# Editing an antibody against an archaeal TFIIS-type domain-containing protein

Target sequence: MVREKLNTRNRISNWMKVATREQVIRALRKVFEENRVISSQKRLRELVSSYLKKGEEVYHVSEERLRKLAIKEKLATVEIYSREGNPEKILAKCPVCGSNLDKIKNLTIWGGEVTIEYVCQTCGYWSGKKKRIPTKYVFHALSR

Starting antibody Fv, numbered sequentially along each chain: VH: QVQLQESGPGLVKPSETLSLTCTVSGYSITSDGHWNWIRQPFGKGLEWMGYINYEGITLFNPSLKNRVTISRDTSKNQFSLKLSSVTAADTAVYYCARTTERRAMAYWGQGTTVTVSS VL: DIQMTQSPSSLSASVGDRVTITCRASQDLKVFFNWYQQKPGKAPKLLIYYISRLESGVPSRFSGSGSGTDYTFTISSLQPEDIATYFCQQSGIPLRTFGGGTKLEIK

Folding the sequences together gives this model.
Amino acid sequence: MVREKLNTRNRISNWMKVATREQVIRALRKVFEENRVISSQKRLRELVSSYLKKGEEVYHVSEERLRKLAIKEKLATVEIYSREGNPEKILAKCPVCGSNLDKIKNLTIWGGEVTIEYVCQTCGYWSGKKKRIPTKYVFHALSR
Amino acid sequence: QVQLQESGPGLVKPSETLSLTCTVSGYSITSDGHWNWIRQPFGKGLEWMGYINYEGITLFNPSLKNRVTISRDTSKNQFSLKLSSVTAADTAVYYCARTTERRAMAYWGQGTTVTVSS
Amino acid sequence: DIQMTQSPSSLSASVGDRVTITCRASQDLKVFFNWYQQKPGKAPKLLIYYISRLESGVPSRFSGSGSGTDYTFTISSLQPEDIATYFCQQSGIPLRTFGGGTKLEIK
């Protein structure tokens, strides 16, 4: 029903814009300057969206984009809450921030190597052999 | 509240195996976290020896490689340290500690002294 | 391996003094850096994590700062109960490393 509310493709398209990387980073800095701890991705998105809304322009920004930029631009650290998932897939990228994962290896009794854990050096995500699935993020501002 | 308590013999003869157990109460060692052993020779600094994580996966300090074993008994909510072929240099206070998702050791046992002497 | 150089190794100061302890790491630790207090005969106690975050119940006279490879721990006004050895710790990689410690005494 959202598309039918406006009944025009051009107005919906022009009304919702994608914020540029620089706009998002500026908004994140301001949000973390005013909010030292943000207890969820939903709340972070609400605060950033409110800051970006100037006049009649409405910007779309995903929770994932905000989380990844906040971490990669060193605007915040995250406390990551997670649950144990199934051991289905080899982890290539950090599910929290998208950085490469370091493999932590140990020797077997027979002298071979086995990967025992995956660690993100950017955000601190850990995973054992069973994938850990992030369920909640608490953001702690880094800057004053 | 999470509590950790070390136990084991206070005296071990050279060349034998040092064996210690950490009993955890108020939290399951299989829920999450890393369960560490740290030692401190008298008047000296802290040395991390290794951990066993909530899945039973271990990691050891390379400087102690091949001498350290860490295991757990999930039915007793305990994890244990064995250090083989001890010498006087292994005389220290031994601590167990839990690392949380903050990557910090917020919970420590009170420590137990082990003396290696003939 | 990450080398941790903590200085000074010992320090003597008067009640009310500002005390500063430093640690240098052999590589960038990002934000994964902690400080512990160990009073005589006791286990270490976590004071600060994520470089500057106070653990619950830690007095506000304690603070931490730093970035990259250089980190600082400060007691703004030394109290008699602060007699302890202080340790920095890197947690940027799973192989934990503690600094050599700083023994703090009251004059």

Every structure and binding change here is a computational prediction, not an experimental observation.

## Mutant 1

Do heavy-chain phenylalanine in place of His34 and serine in place of Tyr51 sacrifice binding strength?

Prediction: Yes, strength is sacrificed. In the starting design, our reference, His34 (CDR-H1) and Tyr51 (CDR-H2) both hydrogen-bond to target Glu117, and His34 rests against target Trp126. The mutant cannot be placed reliably, plausibly because phenylalanine cannot donate that bond and serine is too short.

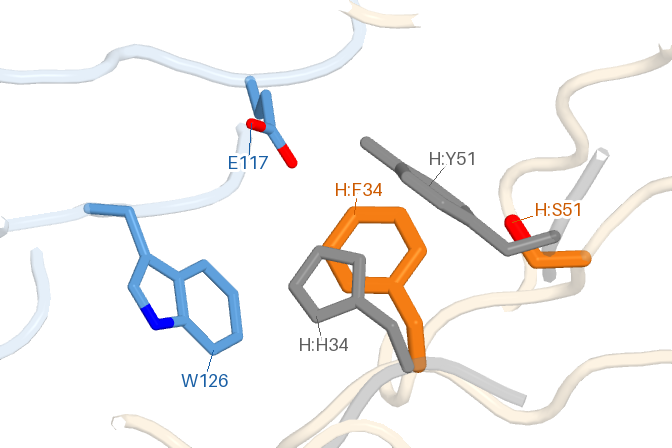
Heavy-chain Phe34 and Ser51 near target Glu117 and Trp126, with old side chains gray, new ones orange and target residues blue. In every panel, a dashed line is a polar contact in that particular model; the text counts only contacts that most of the models share.

## Mutant 2

Are heavy-chain asparagine in place of His34 and aspartate in place of Asn53 an upgrade over the reference?

Prediction: No, a large downgrade, with no dependable pose. Asn53, in CDR-H2, also hydrogen-bonds to target Glu117. Aspartate may repel that carboxylate, while asparagine at 34 lacks the ring that meets target Trp126.

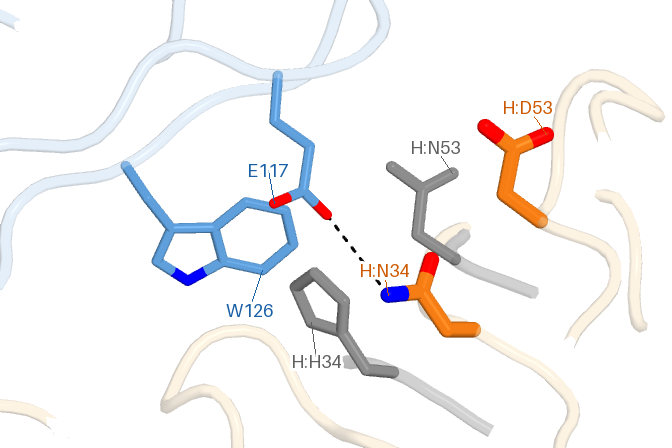
Heavy-chain Asn34 and Asp53 with target Glu117 and Trp126.

## Mutant 3

True or false: heavy-chain serine in place of Thr99 and aspartate in place of Glu101 boost affinity?

Prediction: False; affinity stays about level. Within CDR-H3, neither residue at 99 holds a steady target contact. Glu101 grazes target Ile80 and Tyr81, whereas Asp101 hydrogen-bonds to target Trp126, without evident benefit.

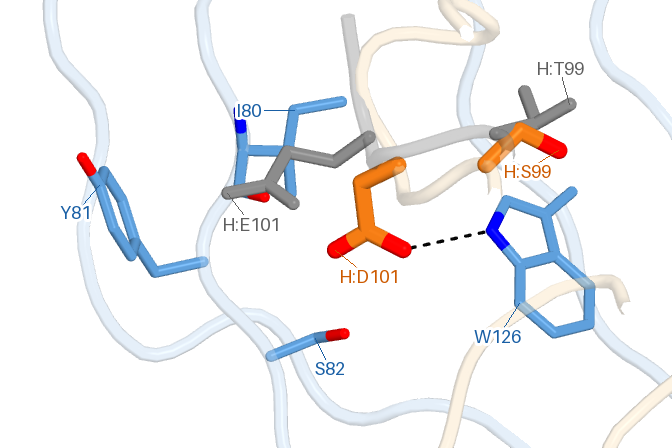
Heavy-chain Asp101 and Ser99 with target Ile80, Tyr81 and Trp126.

## Mutant 4

Suppose we introduce light-chain threonine in place of Arg53 and tyrosine in place of Gly92: what happens to binding?

Prediction: Binding increases, and this becomes the reference. Thr53 (CDR-L2) packs against target His140 as arginine did. Tyr92 (CDR-L3) keeps its backbone hydrogen bond to target Gln121 and adds packing there. The extra surface may help, but neither edit is tested alone.

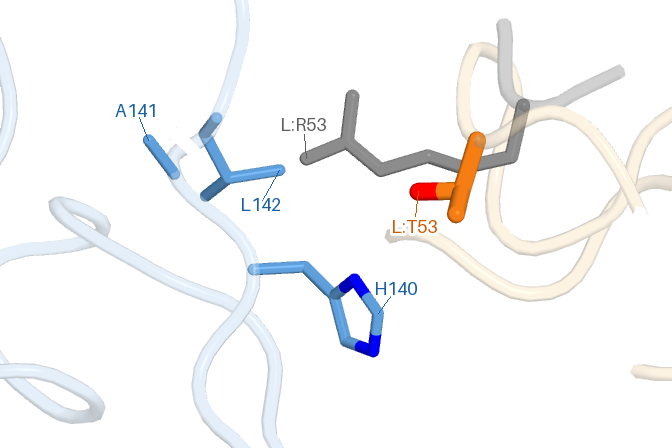
Light-chain Thr53 with target His140, Ala141 and Leu142.

## Mutant 5

Can you say whether light-chain tyrosine in place of Phe32 and methionine in place of Tyr49 raise binding?

Prediction: They don't; they lower it. Phe32 (CDR-L1) lies against target Gln121, Cys123 and Gly124. Tyr32 gains backbone hydrogen bonds along that stretch but loses the Cys123 packing. Framework Met49 gives up faint contacts with target Glu79 and His140. Perhaps the new bonds fail to repay the cost of burying a hydroxyl.

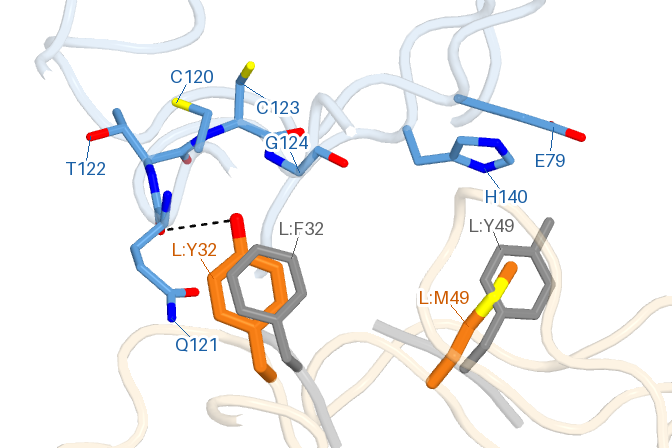
Light-chain Tyr32 and Met49 with target Glu79, Cys120 through Gly124, and His140.

## Mutant 6

Does heavy-chain tyrosine in place of His34 sacrifice binding strength?

Prediction: Yes, severely, and no trustworthy pose emerges. This single edit shows that the position matters. Histidine's compact polar ring probably serves target Glu117 and Trp126 together in a way that tyrosine, and perhaps phenylalanine and asparagine, cannot.

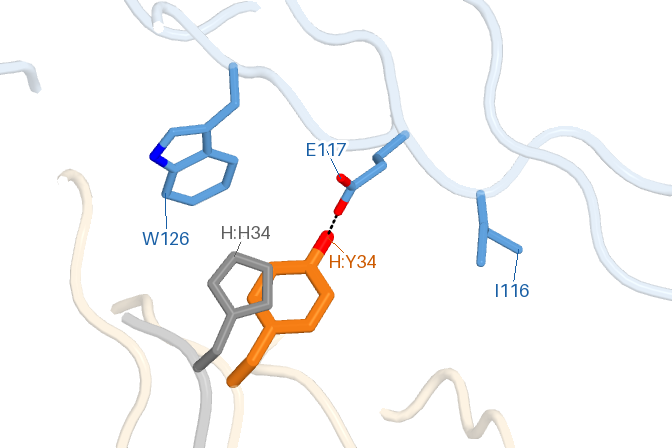
Heavy-chain Tyr34 with target Ile116, Glu117 and Trp126.

## Mutant 7

Are heavy-chain lysine in place of Asp32 and proline in place of Glu55 an upgrade?

Prediction: No, a steep downgrade. Asp32 (CDR-H1) only skims target Arg132; Lys32 packs against target Trp126 but brings positive charge near that arginine. Pro55 (CDR-H2) loses glutamate's hydrogen bonds to the backbone of target Lys129 and Lys130. The pose shifts, and despite new contacts elsewhere, heavy-chain His34 and Asn53 lose their bonds to target Glu117.

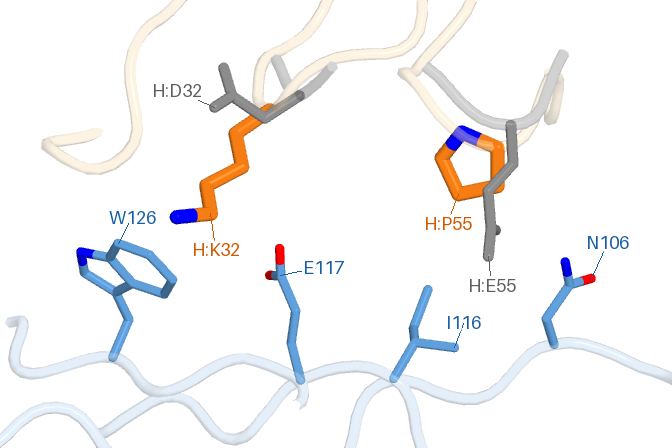
Heavy-chain Pro55 and Lys32 with target Asn106, Ile116, Glu117 and Trp126, the old binder overlaid on the new pose.

## Mutant 8

True or false: light-chain methionine in place of Phe32 and lysine in place of Ser52 boost affinity?

Prediction: False; affinity goes down. Met32 still meets target Cys123 and Gly124 but leaves Gln121. In CDR-L2, Ser52 scarcely reaches the target, while Lys52 packs against target Leu142 and hydrogen-bonds to its backbone. Losing the flat phenyl ring may outweigh these gains.

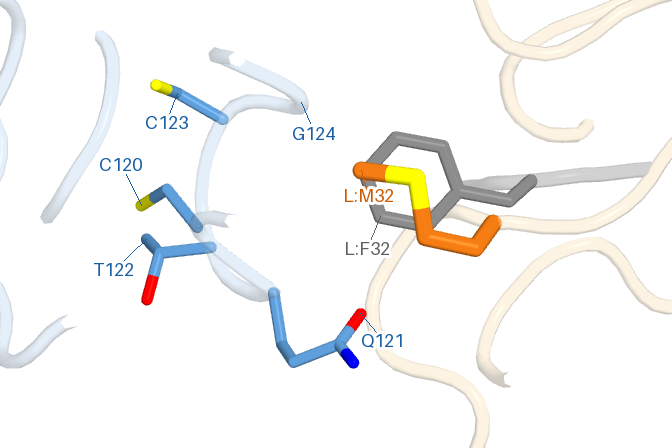
Light-chain Met32 with target Cys120 through Gly124.

## Mutant 9

What happens to binding with heavy-chain lysine in place of Asn53 and light-chain histidine in place of Thr53?

Prediction: Binding decreases sharply, leaving no credible pose. The old residues hydrogen-bond to target Glu117 and pack against target His140, respectively. Lysine complements glutamate's charge but may be too long here; the histidine could also be responsible.

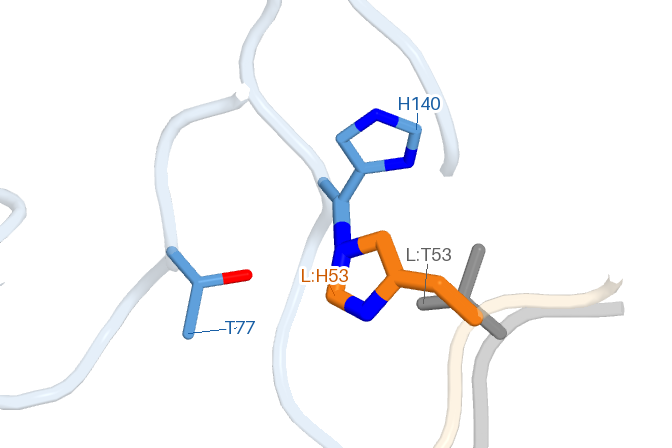
Light-chain His53 with target Thr77 and His140.

## Mutant 10

Does heavy-chain alanine in place of Ile57 raise binding?

Prediction: It does, giving a new reference. This CDR-H2 position keeps its contact with target Ile116 and releases Lys129, while heavy-chain Tyr54 gains packing against target Gly128. The smaller side chain may let the loop settle more comfortably.

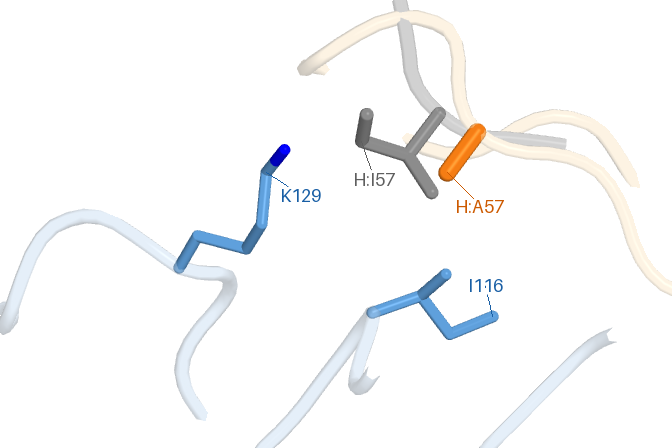
Heavy-chain Ala57 with target Ile116 and Lys129.

## Mutant 11

Does light-chain phenylalanine in place of Pro94 sacrifice binding strength?

Prediction: No, strength is roughly preserved. Pro94 (CDR-L3) packs against target Ile104; phenylalanine also reaches Glu117, Val119 and Trp126. The contacts do not explain why this brings no gain. The reference keeps proline.

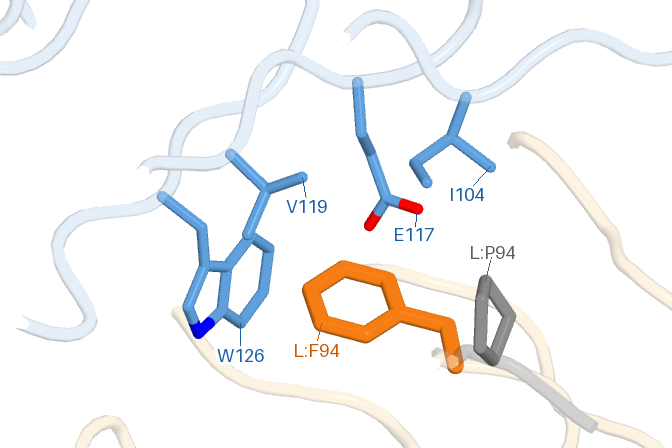
Light-chain Phe94 with target Ile104, Glu117, Val119 and Trp126.

## Mutant 12

Are light-chain asparagine in place of Lys30 and phenylalanine in place of Pro94 an upgrade?

Prediction: Yes, and both enter the reference. Lys30 (CDR-L1) merely brushes target Gln121, whereas Asn30 hydrogen-bonds to the backbone of Gln121 and Thr122. Phe94 now only grazes target Ile104. Since phenylalanine alone changes little, the gain probably comes from asparagine, whose short amide suits an exposed backbone.

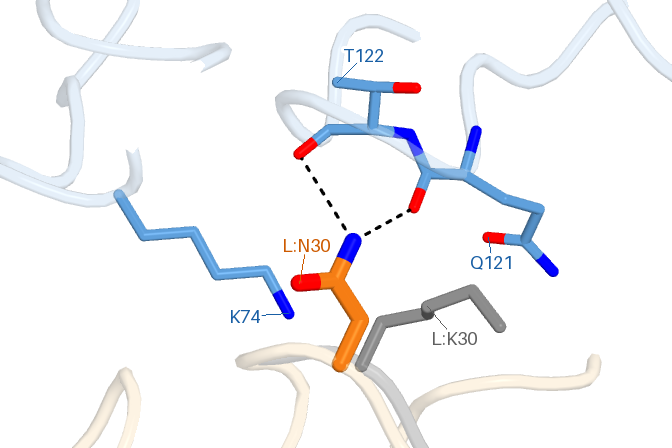
Light-chain Asn30 with target Lys74, Gln121 and Thr122.

## Mutant 13

True or false: heavy-chain glutamate in place of Tyr54 and leucine in place of Glu55 boost affinity?

Prediction: False; affinity goes down. Tyr54 packs against target Trp126 and Arg132 and hydrogen-bonds to the Gly128 backbone; Glu54 instead puts negative charge near target Glu117. Leu55 escapes the like charge of target Glu84 and still touches Lys129, but forfeits the backbone bonds to Lys129 and Lys130. These losses apparently outweigh a new salt bridge between heavy-chain Asp32 and target Arg132.

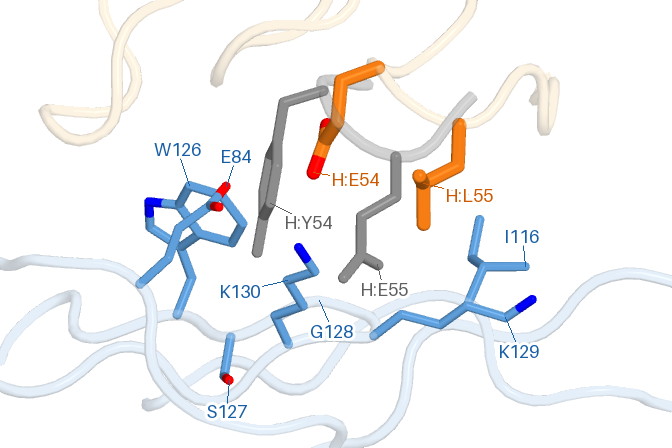
Heavy-chain Glu54 and Leu55 with target Glu84 and Trp126 through Lys130.

## Mutant 14

Suppose we introduce heavy-chain aspartate in place of Glu101 and light-chain tyrosine in place of Phe94: what happens to binding?

Prediction: Binding stays about where it is. Asp101 again trades faint contacts for a hydrogen bond to target Trp126, and Tyr94, like phenylalanine, hardly meets target Ile104. Even a salt bridge from heavy-chain Asp32 to target Arg132 brings no net gain.

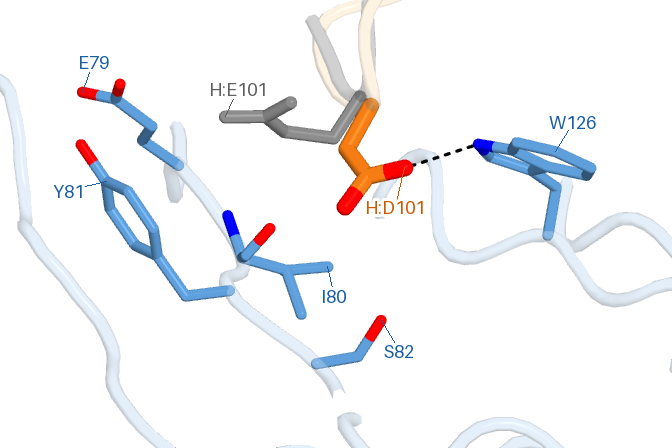
Heavy-chain Asp101 with target Glu79 through Ser82, and Trp126.

## Mutant 15

Can you say whether light-chain aspartate in place of Leu29 raises binding?

Prediction: It doesn't; it lowers it. Leu29 (CDR-L1) has no lasting target contact, while Asp29 packs against target Lys74. Other light-chain contacts appear, but heavy-chain Thr58 and Leu59 lose hold of target Asn106. Leucine may support its loop from within, a role poorly suited to a charge.

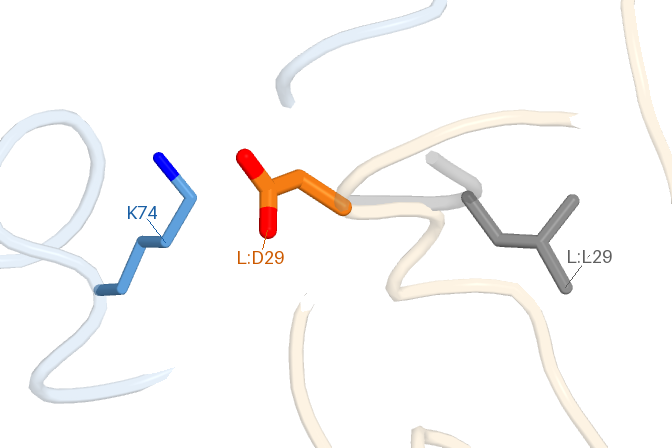
Light-chain Asp29 with target Lys74, the old binder overlaid on the new pose.

## Mutant 16

Do heavy-chain phenylalanine in place of Tyr54 and light-chain asparagine in place of Tyr49 sacrifice binding strength?

Prediction: No, strength is about preserved, and the reference stands. Phe54 packs against target Trp126 and Gly128, without tyrosine's hydrogen bond or Arg132 contact. Asn49 drops only marginal contacts, and heavy-chain Arg102 gains a hydrogen bond to target Thr77. The ring at 54 seems to matter more than its hydroxyl.

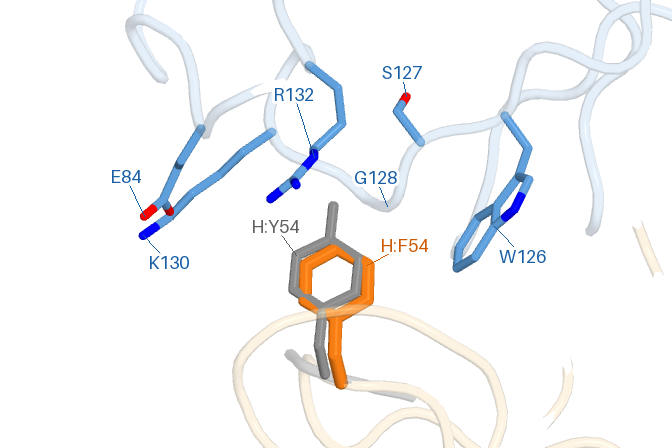
Heavy-chain Phe54 with target Trp126, Gly128 and Arg132.

## What the target wants

Mutant 12 is the best design, predicted to bind far better than the start, with a confidently modelled interface. It carries heavy-chain Ala57 and light-chain Asn30, Thr53, Tyr92 and Phe94.

Final sequence: VH: QVQLQESGPGLVKPSETLSLTCTVSGYSITSDGHWNWIRQPFGKGLEWMGYINYEGATLFNPSLKNRVTISRDTSKNQFSLKLSSVTAADTAVYYCARTTERRAMAYWGQGTTVTVSS VL: DIQMTQSPSSLSASVGDRVTITCRASQDLNVFFNWYQQKPGKAPKLLIYYISTLESGVPSRFSGSGSGTDYTFTISSLQPEDIATYFCQQSYIFLRTFGGGTKLEIK

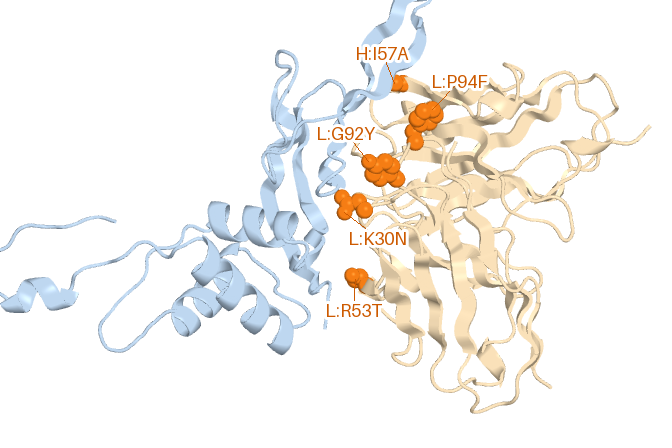
The final complex, with the target pale blue, the binder pale orange and side chains that differ from the start as orange spheres.

The predictions favor surrounding target Glu117 with hydrogen-bond donors: heavy-chain His34, Tyr51 and Asn53. Nearby, they favor an aromatic ring at heavy-chain 54 against target Trp126, glutamate at 55 for the Lys129 and Lys130 backbone, and a small residue at 57 beside target Ile116.

Along target Gln121 through Gly124, they favor a short amide at light-chain 30 and phenylalanine at 32. Light-chain Tyr92 against target Gln121 and Thr53 against His140 are supported as a pair. Light-chain 94 and heavy-chain 101 tolerate the substitutions tried.

They argue against replacing heavy-chain His34 or putting aspartate at light-chain 29 and, less certainly because those edits come in pairs, against acids near target Glu117 or a positive charge beside Arg132. An added contact alone does not promise stronger predicted binding.